The target was a RES superfamily protein from Solitalea.

Target sequence: MNIYRISRNPVINNASVEGRWNLGGSYVKYASESRALACMENLVHMGGILPSADYYLLTIELPANYSCLVLKEDQLPKNWRTNLYYTRRLGDDWYEANESLILQVPSCVMSDEYNFLIHAKHEQFQQVRFKTTPFAFDFRVF

Starting nanobody, numbered sequentially along the chain: EVQLVESGGGLVQAGGSLRLSCVASGITLGNYFLAWYRQPPGNERDWVATIYRGSTFYADSVKGRFTVSRDNAKNTLYLQMNSLEPEDTATYYCWDFRHNIWGQGTLVTVSS

All structures and binding effects described here, however plausible, were computed rather than measured.

The complex between the target and the binder bearing F33P/F57V was predicted to be far looser than with the parent, the starting nanobody. In the parent, F33 of CDR1 lay against target Y86, R89, L90 and D93, while F57 of CDR2 covered Y85, Y86 and R89 on the same helix. The mutant could not be placed reliably on the target. Removing both rings probably took away much of the surface that fitted this helix, and proline may also have strained the backbone.

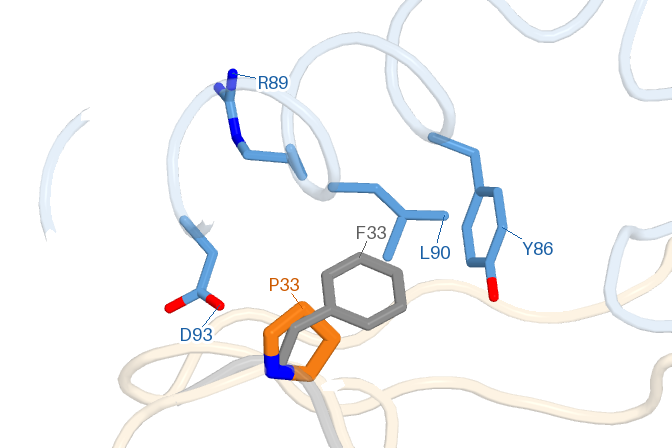
F33P is shown with target Y86, R89, L90 and D93, the old side chain in gray, the new one in orange and target residues in blue. In every panel, a dashed line is a polar contact in that particular model; a bond that most other predictions lack is treated as absent in the text.

Following Y52F/R98K, predicted binding was reduced. Y52 of CDR2 had rested against target R89, D92 and D93, hydrogen bonding to D92 and the backbone of D93. Phenylalanine, lacking the hydroxyl, touched R89 and D93 but made neither bond. In CDR3, R98 had contacted target A97 and formed a salt bridge with D93, whereas lysine paired with target E99 instead. Either change could have loosened the hold on the helix's acidic residues.

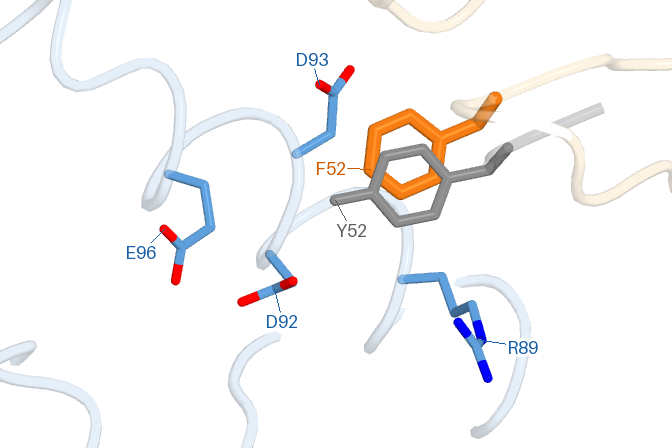
Y52F is shown with target R89, D92, D93 and E96.

For binding to the target, Y52E/F97Y was predicted to be highly detrimental. E52 formed a salt bridge with target R89, but gave up the tyrosine's contacts and brought a negative charge close to D93. F97 of CDR3 had occupied a hydrophobic patch made of target L69, L71, L90, W94 and L103. Tyrosine hydrogen bonded to D93 and the W94 backbone but lost contact with L71 and L103. The new polar bonds apparently did not make up for charge repulsion and poorer packing.

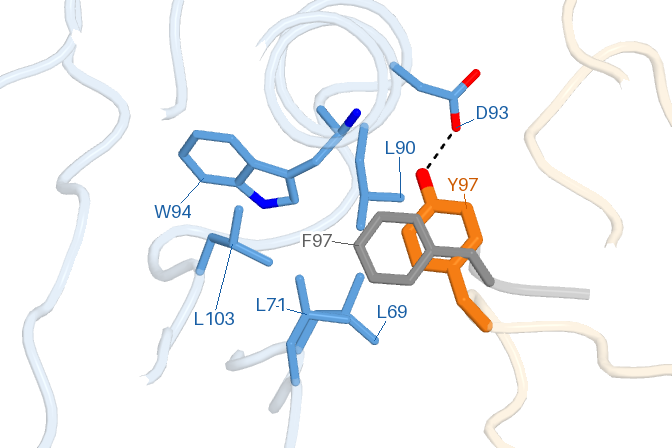
F97Y is shown with target L69, L71, L90, D93, W94 and L103.

Relative to the parent, S55D/W95H made the modelled interaction stronger, and this mutant became the new parent. S55 of CDR2 had only grazed target Y85. Aspartate lay against that ring, hydrogen bonded to it and formed a salt bridge with target R89. In CDR3, W95 had contacted target L71 and Q75, while the smaller histidine merely brushed Q75. The added contacts at position 55 offered one explanation, but the two contributions could not be separated.

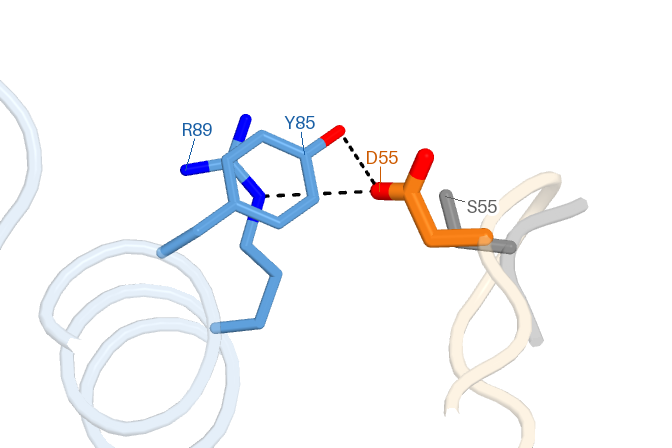
S55D is shown with target Y85 and R89.

The changes F33Q/R98L loosened the binder's predicted hold on the target. Q33 hydrogen bonded to target Y86 and the backbone of Q75, in place of the phenylalanine's broad contact with the helix. L98 still touched target A97 but had no charge to pair with D93. The binder shifted, and although it gained some contacts, its framework residues Y37 and D46 lost their links to target Q75 and K78. The original pair may therefore have helped to position the whole binder.

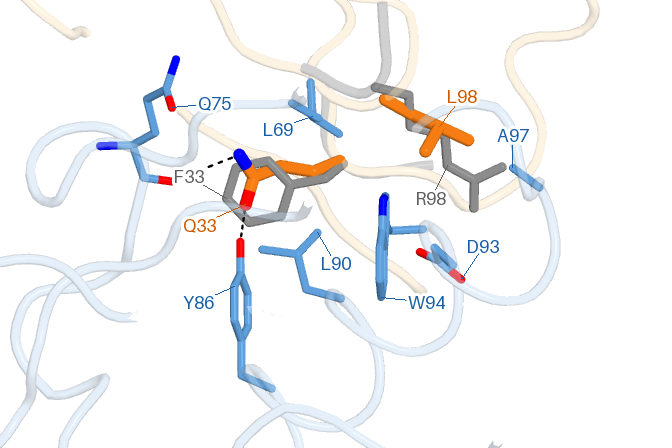
F33Q/R98L is shown with target Q75, Y86, L90, D93 and A97, with the old binder laid onto the new pose.

With F33M/T50R, the complex was expected to be much looser than with the parent. T50 of CDR2 had touched and hydrogen bonded to target Y86, which binder F33 also contacted. No dependable binding arrangement emerged for the mutant, so its contacts could not be read. Arginine may have been too long for the threonine's space, and flexible methionine may have been a poor substitute for a flat ring.

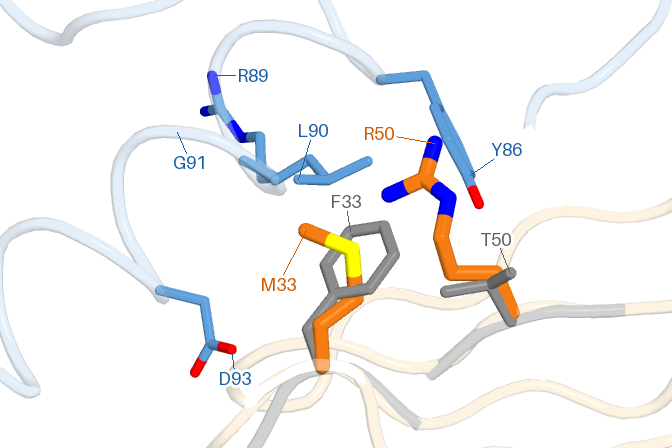
F33M/T50R is shown with target Y86, R89, L90 and D93, with the mutant laid onto the parent's pose.

After Y52H, computed binding was diminished. Histidine hydrogen bonded to target D93, but lost the tyrosine's packing against R89, D92 and D93 and its bond to D92. Binder W47 also lost contact with target Y86. This single change showed that tyrosine itself was preferred, probably because it combined a large ring with a hydroxyl able to reach D92.

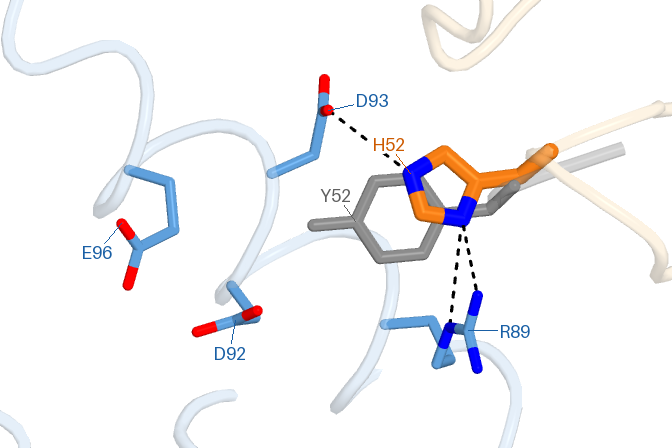
Y52H is shown with target R89, D92, D93 and E96.

D55I was roughly neutral for predicted binding, and the parent was retained. Isoleucine still lay against target Y85, although the hydrogen bond to that residue and the salt bridge with R89 were gone. The charge at position 55 was thus dispensable, perhaps because nonpolar contact compensated for it. This also cautioned against crediting the earlier S55D/W95H gain to the salt bridge alone.

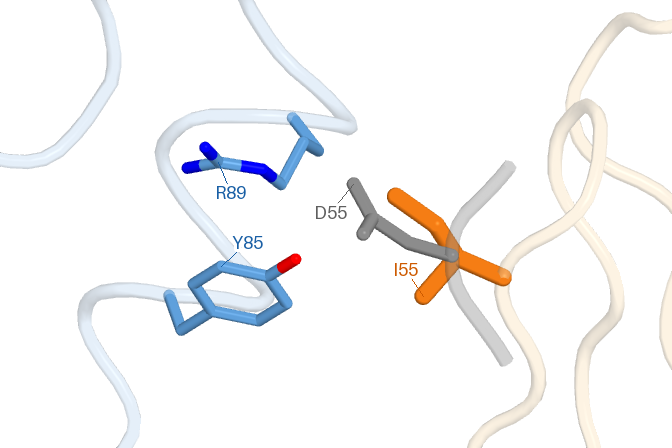
D55I is shown with target Y85 and R89.

Compared with the parent, D55H/F57Y made the predicted interaction much weaker. H55 lost the aspartate's contacts with target Y85 and scarcely reached R89. Y57 stayed against target Y86 but no longer covered Y85 or R89. Unlike D55I, this mutant left Y85 without packing from either position, which may have contributed to the large loss.

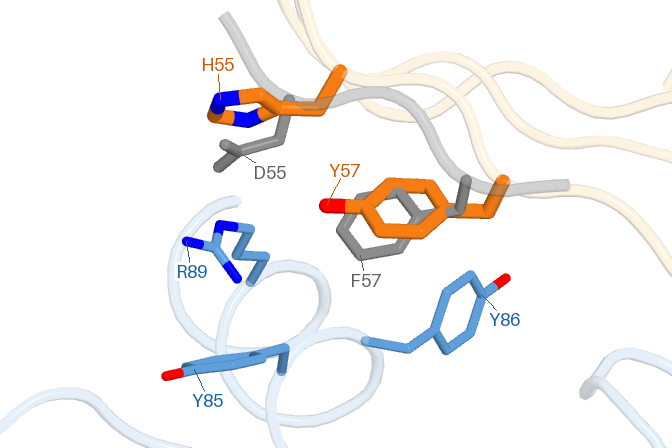
D55H/F57Y is shown with target Y85, Y86 and R89.

With D55S/R98G, the binder's modelled grip became far looser. S55 kept a hydrogen bond to target Y85 but no salt bridge with R89. G98 bonded to target D93 through its backbone, but the arginine's salt bridge and its contact with A97 disappeared. Binder D46 also lost its pairing with target K78. Since the charge at position 55 had proved dispensable, R98G was the likelier cause, though it was not tested alone.

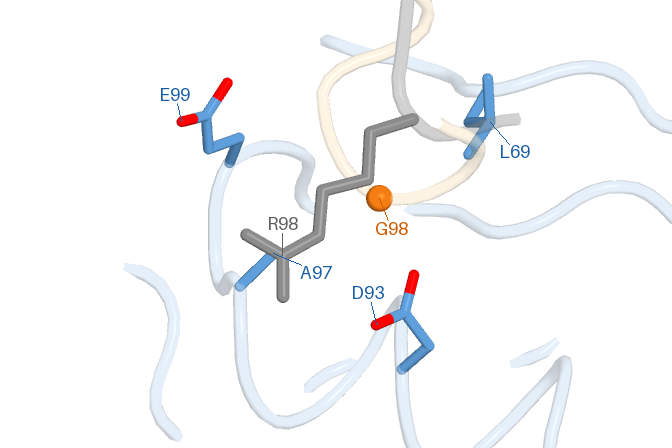
R98G is shown with target L69, D93, A97 and E99.

The complex containing Y32R/H99K was predicted to be tighter than that of the parent, and both changes were carried forward. At position 32 of CDR1, tyrosine and arginine alike made only glancing contact with target D93. In CDR3, H99 had hardly reached E99 in a target loop, whereas the longer, positively charged lysine formed a salt bridge with it. That bridge was the most visible explanation, although R32 may also have suited the acidic surroundings.

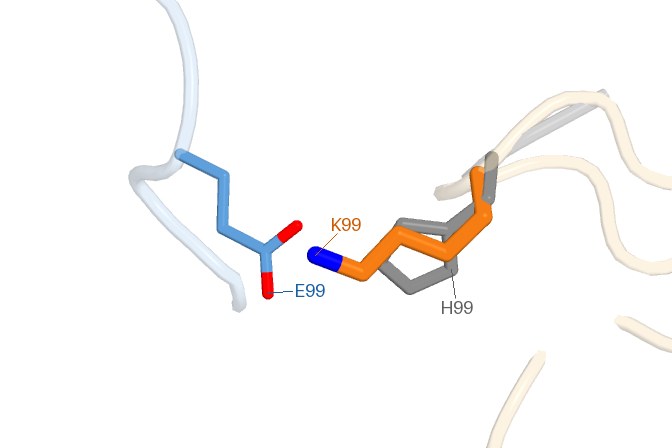
H99K is shown with target E99.

Following Y52E/F57L, predicted binding fell sharply. E52 again paired with target R89 while sitting close to the like charge of D93. L57 touched target Y85 and Y86 but not R89. Nearby, binder R53 lost its salt bridge with target D92 and came close to the positive R89. Both mutants containing Y52E had now fared very poorly, suggesting that an acid was ill suited here, although each carried a second change.

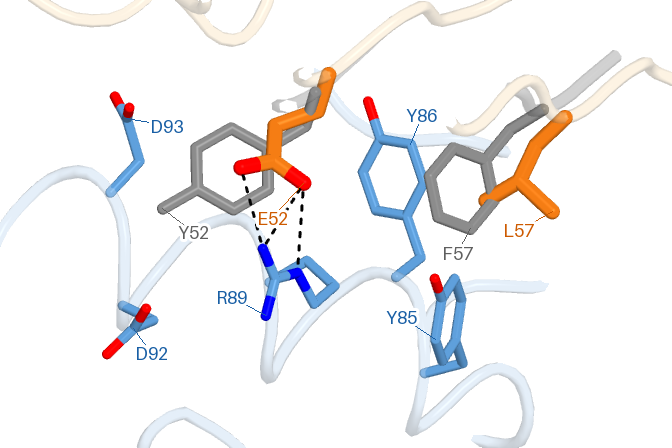
Y52E/F57L is shown with target Y85, Y86, R89, D92 and D93.

F97L was beneficial for predicted binding and was incorporated into the parent. The phenylalanine had by then been contacting target L71, Q75 and L90, while leucine settled against L69 and L90. Around it, binder H95 gained a hydrogen bond to target Q75, N100 reached L69, and framework W102 came against Q75. A smaller side chain that remained hydrophobic probably let the neighboring residues fit more closely.

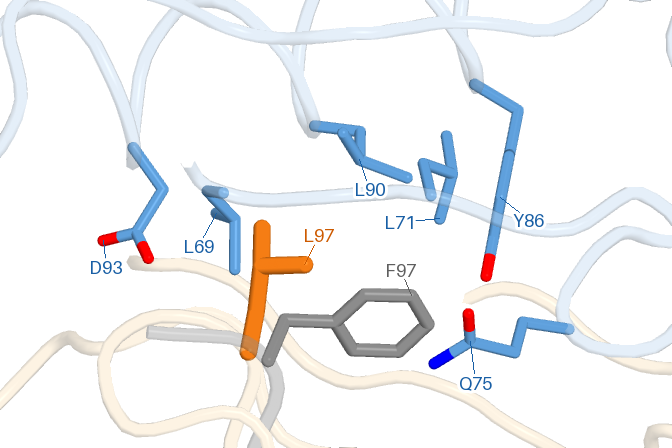
F97L is shown with target L69, L71, Q75 and L90.

Relative to the parent, R53K made the computed interaction neither appreciably stronger nor weaker, and it was not retained. Arginine at this CDR2 position had formed a salt bridge with target D92, and lysine paired with both D92 and E96. Either positive side chain appeared to serve, with no evident benefit from the extra pairing.

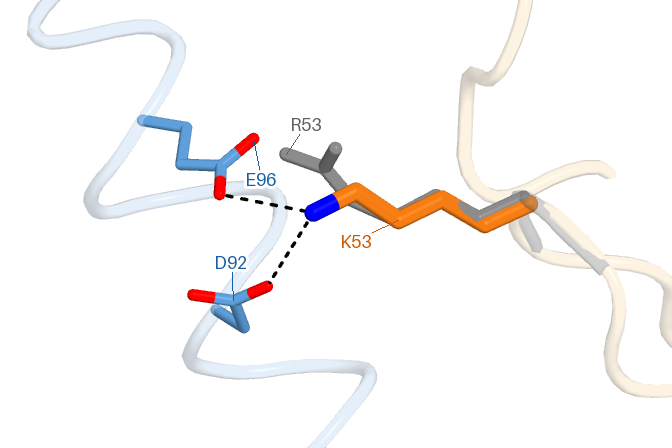
R53K is shown with target D92 and E96.

The change F33V loosened the binder's predicted hold, so the parent was kept. Valine touched target L90 and D93 and bonded to D93 through its backbone, but no longer reached Y86 or R89. Binder W47 and H95 also lost their hydrogen bonds to target Y86 and Q75, respectively. Hydrophobic character alone seemed insufficient here, presumably because the ring's breadth was needed to span the helix.

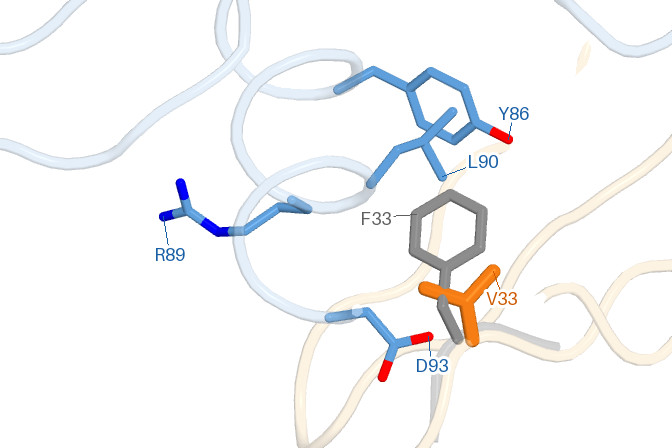
F33V is shown with target Y86, R89, L90 and D93.

The best design overall carried Y32R/S55D/W95H/F97L/H99K. It was predicted to bind far better than the starting nanobody, with a confidently modelled interface.

Final sequence: EVQLVESGGGLVQAGGSLRLSCVASGITLGNRFLAWYRQPPGNERDWVATIYRGDTFYADSVKGRFTVSRDNAKNTLYLQMNSLEPEDTATYYCHDLRKNIWGQGTLVTVSS

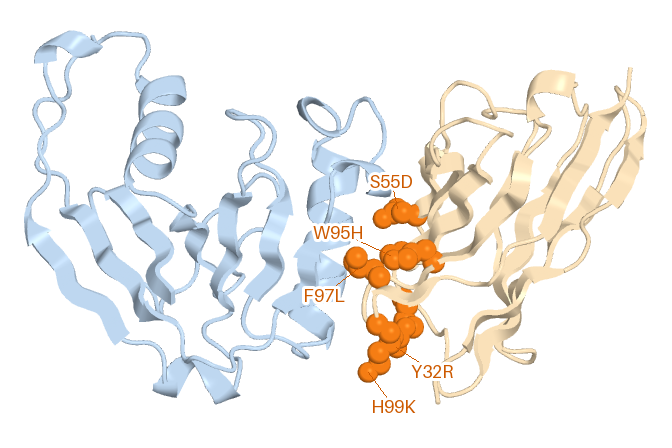
The whole final complex is shown with the target in pale blue, the binder in pale orange and the side chains that differ from the start as orange spheres.

The predictions favored a binder that covered the target helix from Y85 to D93 with aromatic side chains. F33 and Y52 had the firmest support, from single changes, while the case for F57 and for the small, polar T50 rested on paired ones. Position 55, beside target Y85, accepted aspartate or isoleucine. At the target's hydrophobic patch around L69 and L90, leucine was preferred to phenylalanine at binder position 97, with binder Y37, H95, N100 and W102 gathered around target Q75.

The predictions also favored positive side chains facing the target's acids: arginine or lysine at binder position 53 for D92, arginine at 98 for D93, and probably lysine at 99 for E99. They argued against replacing the rings at 33, 52 and 57, putting an acid beside target D93, introducing a long charged residue at 50, or giving up R98. A new hydrogen bond or salt bridge did not by itself improve predicted binding, particularly when it came at the cost of close packing.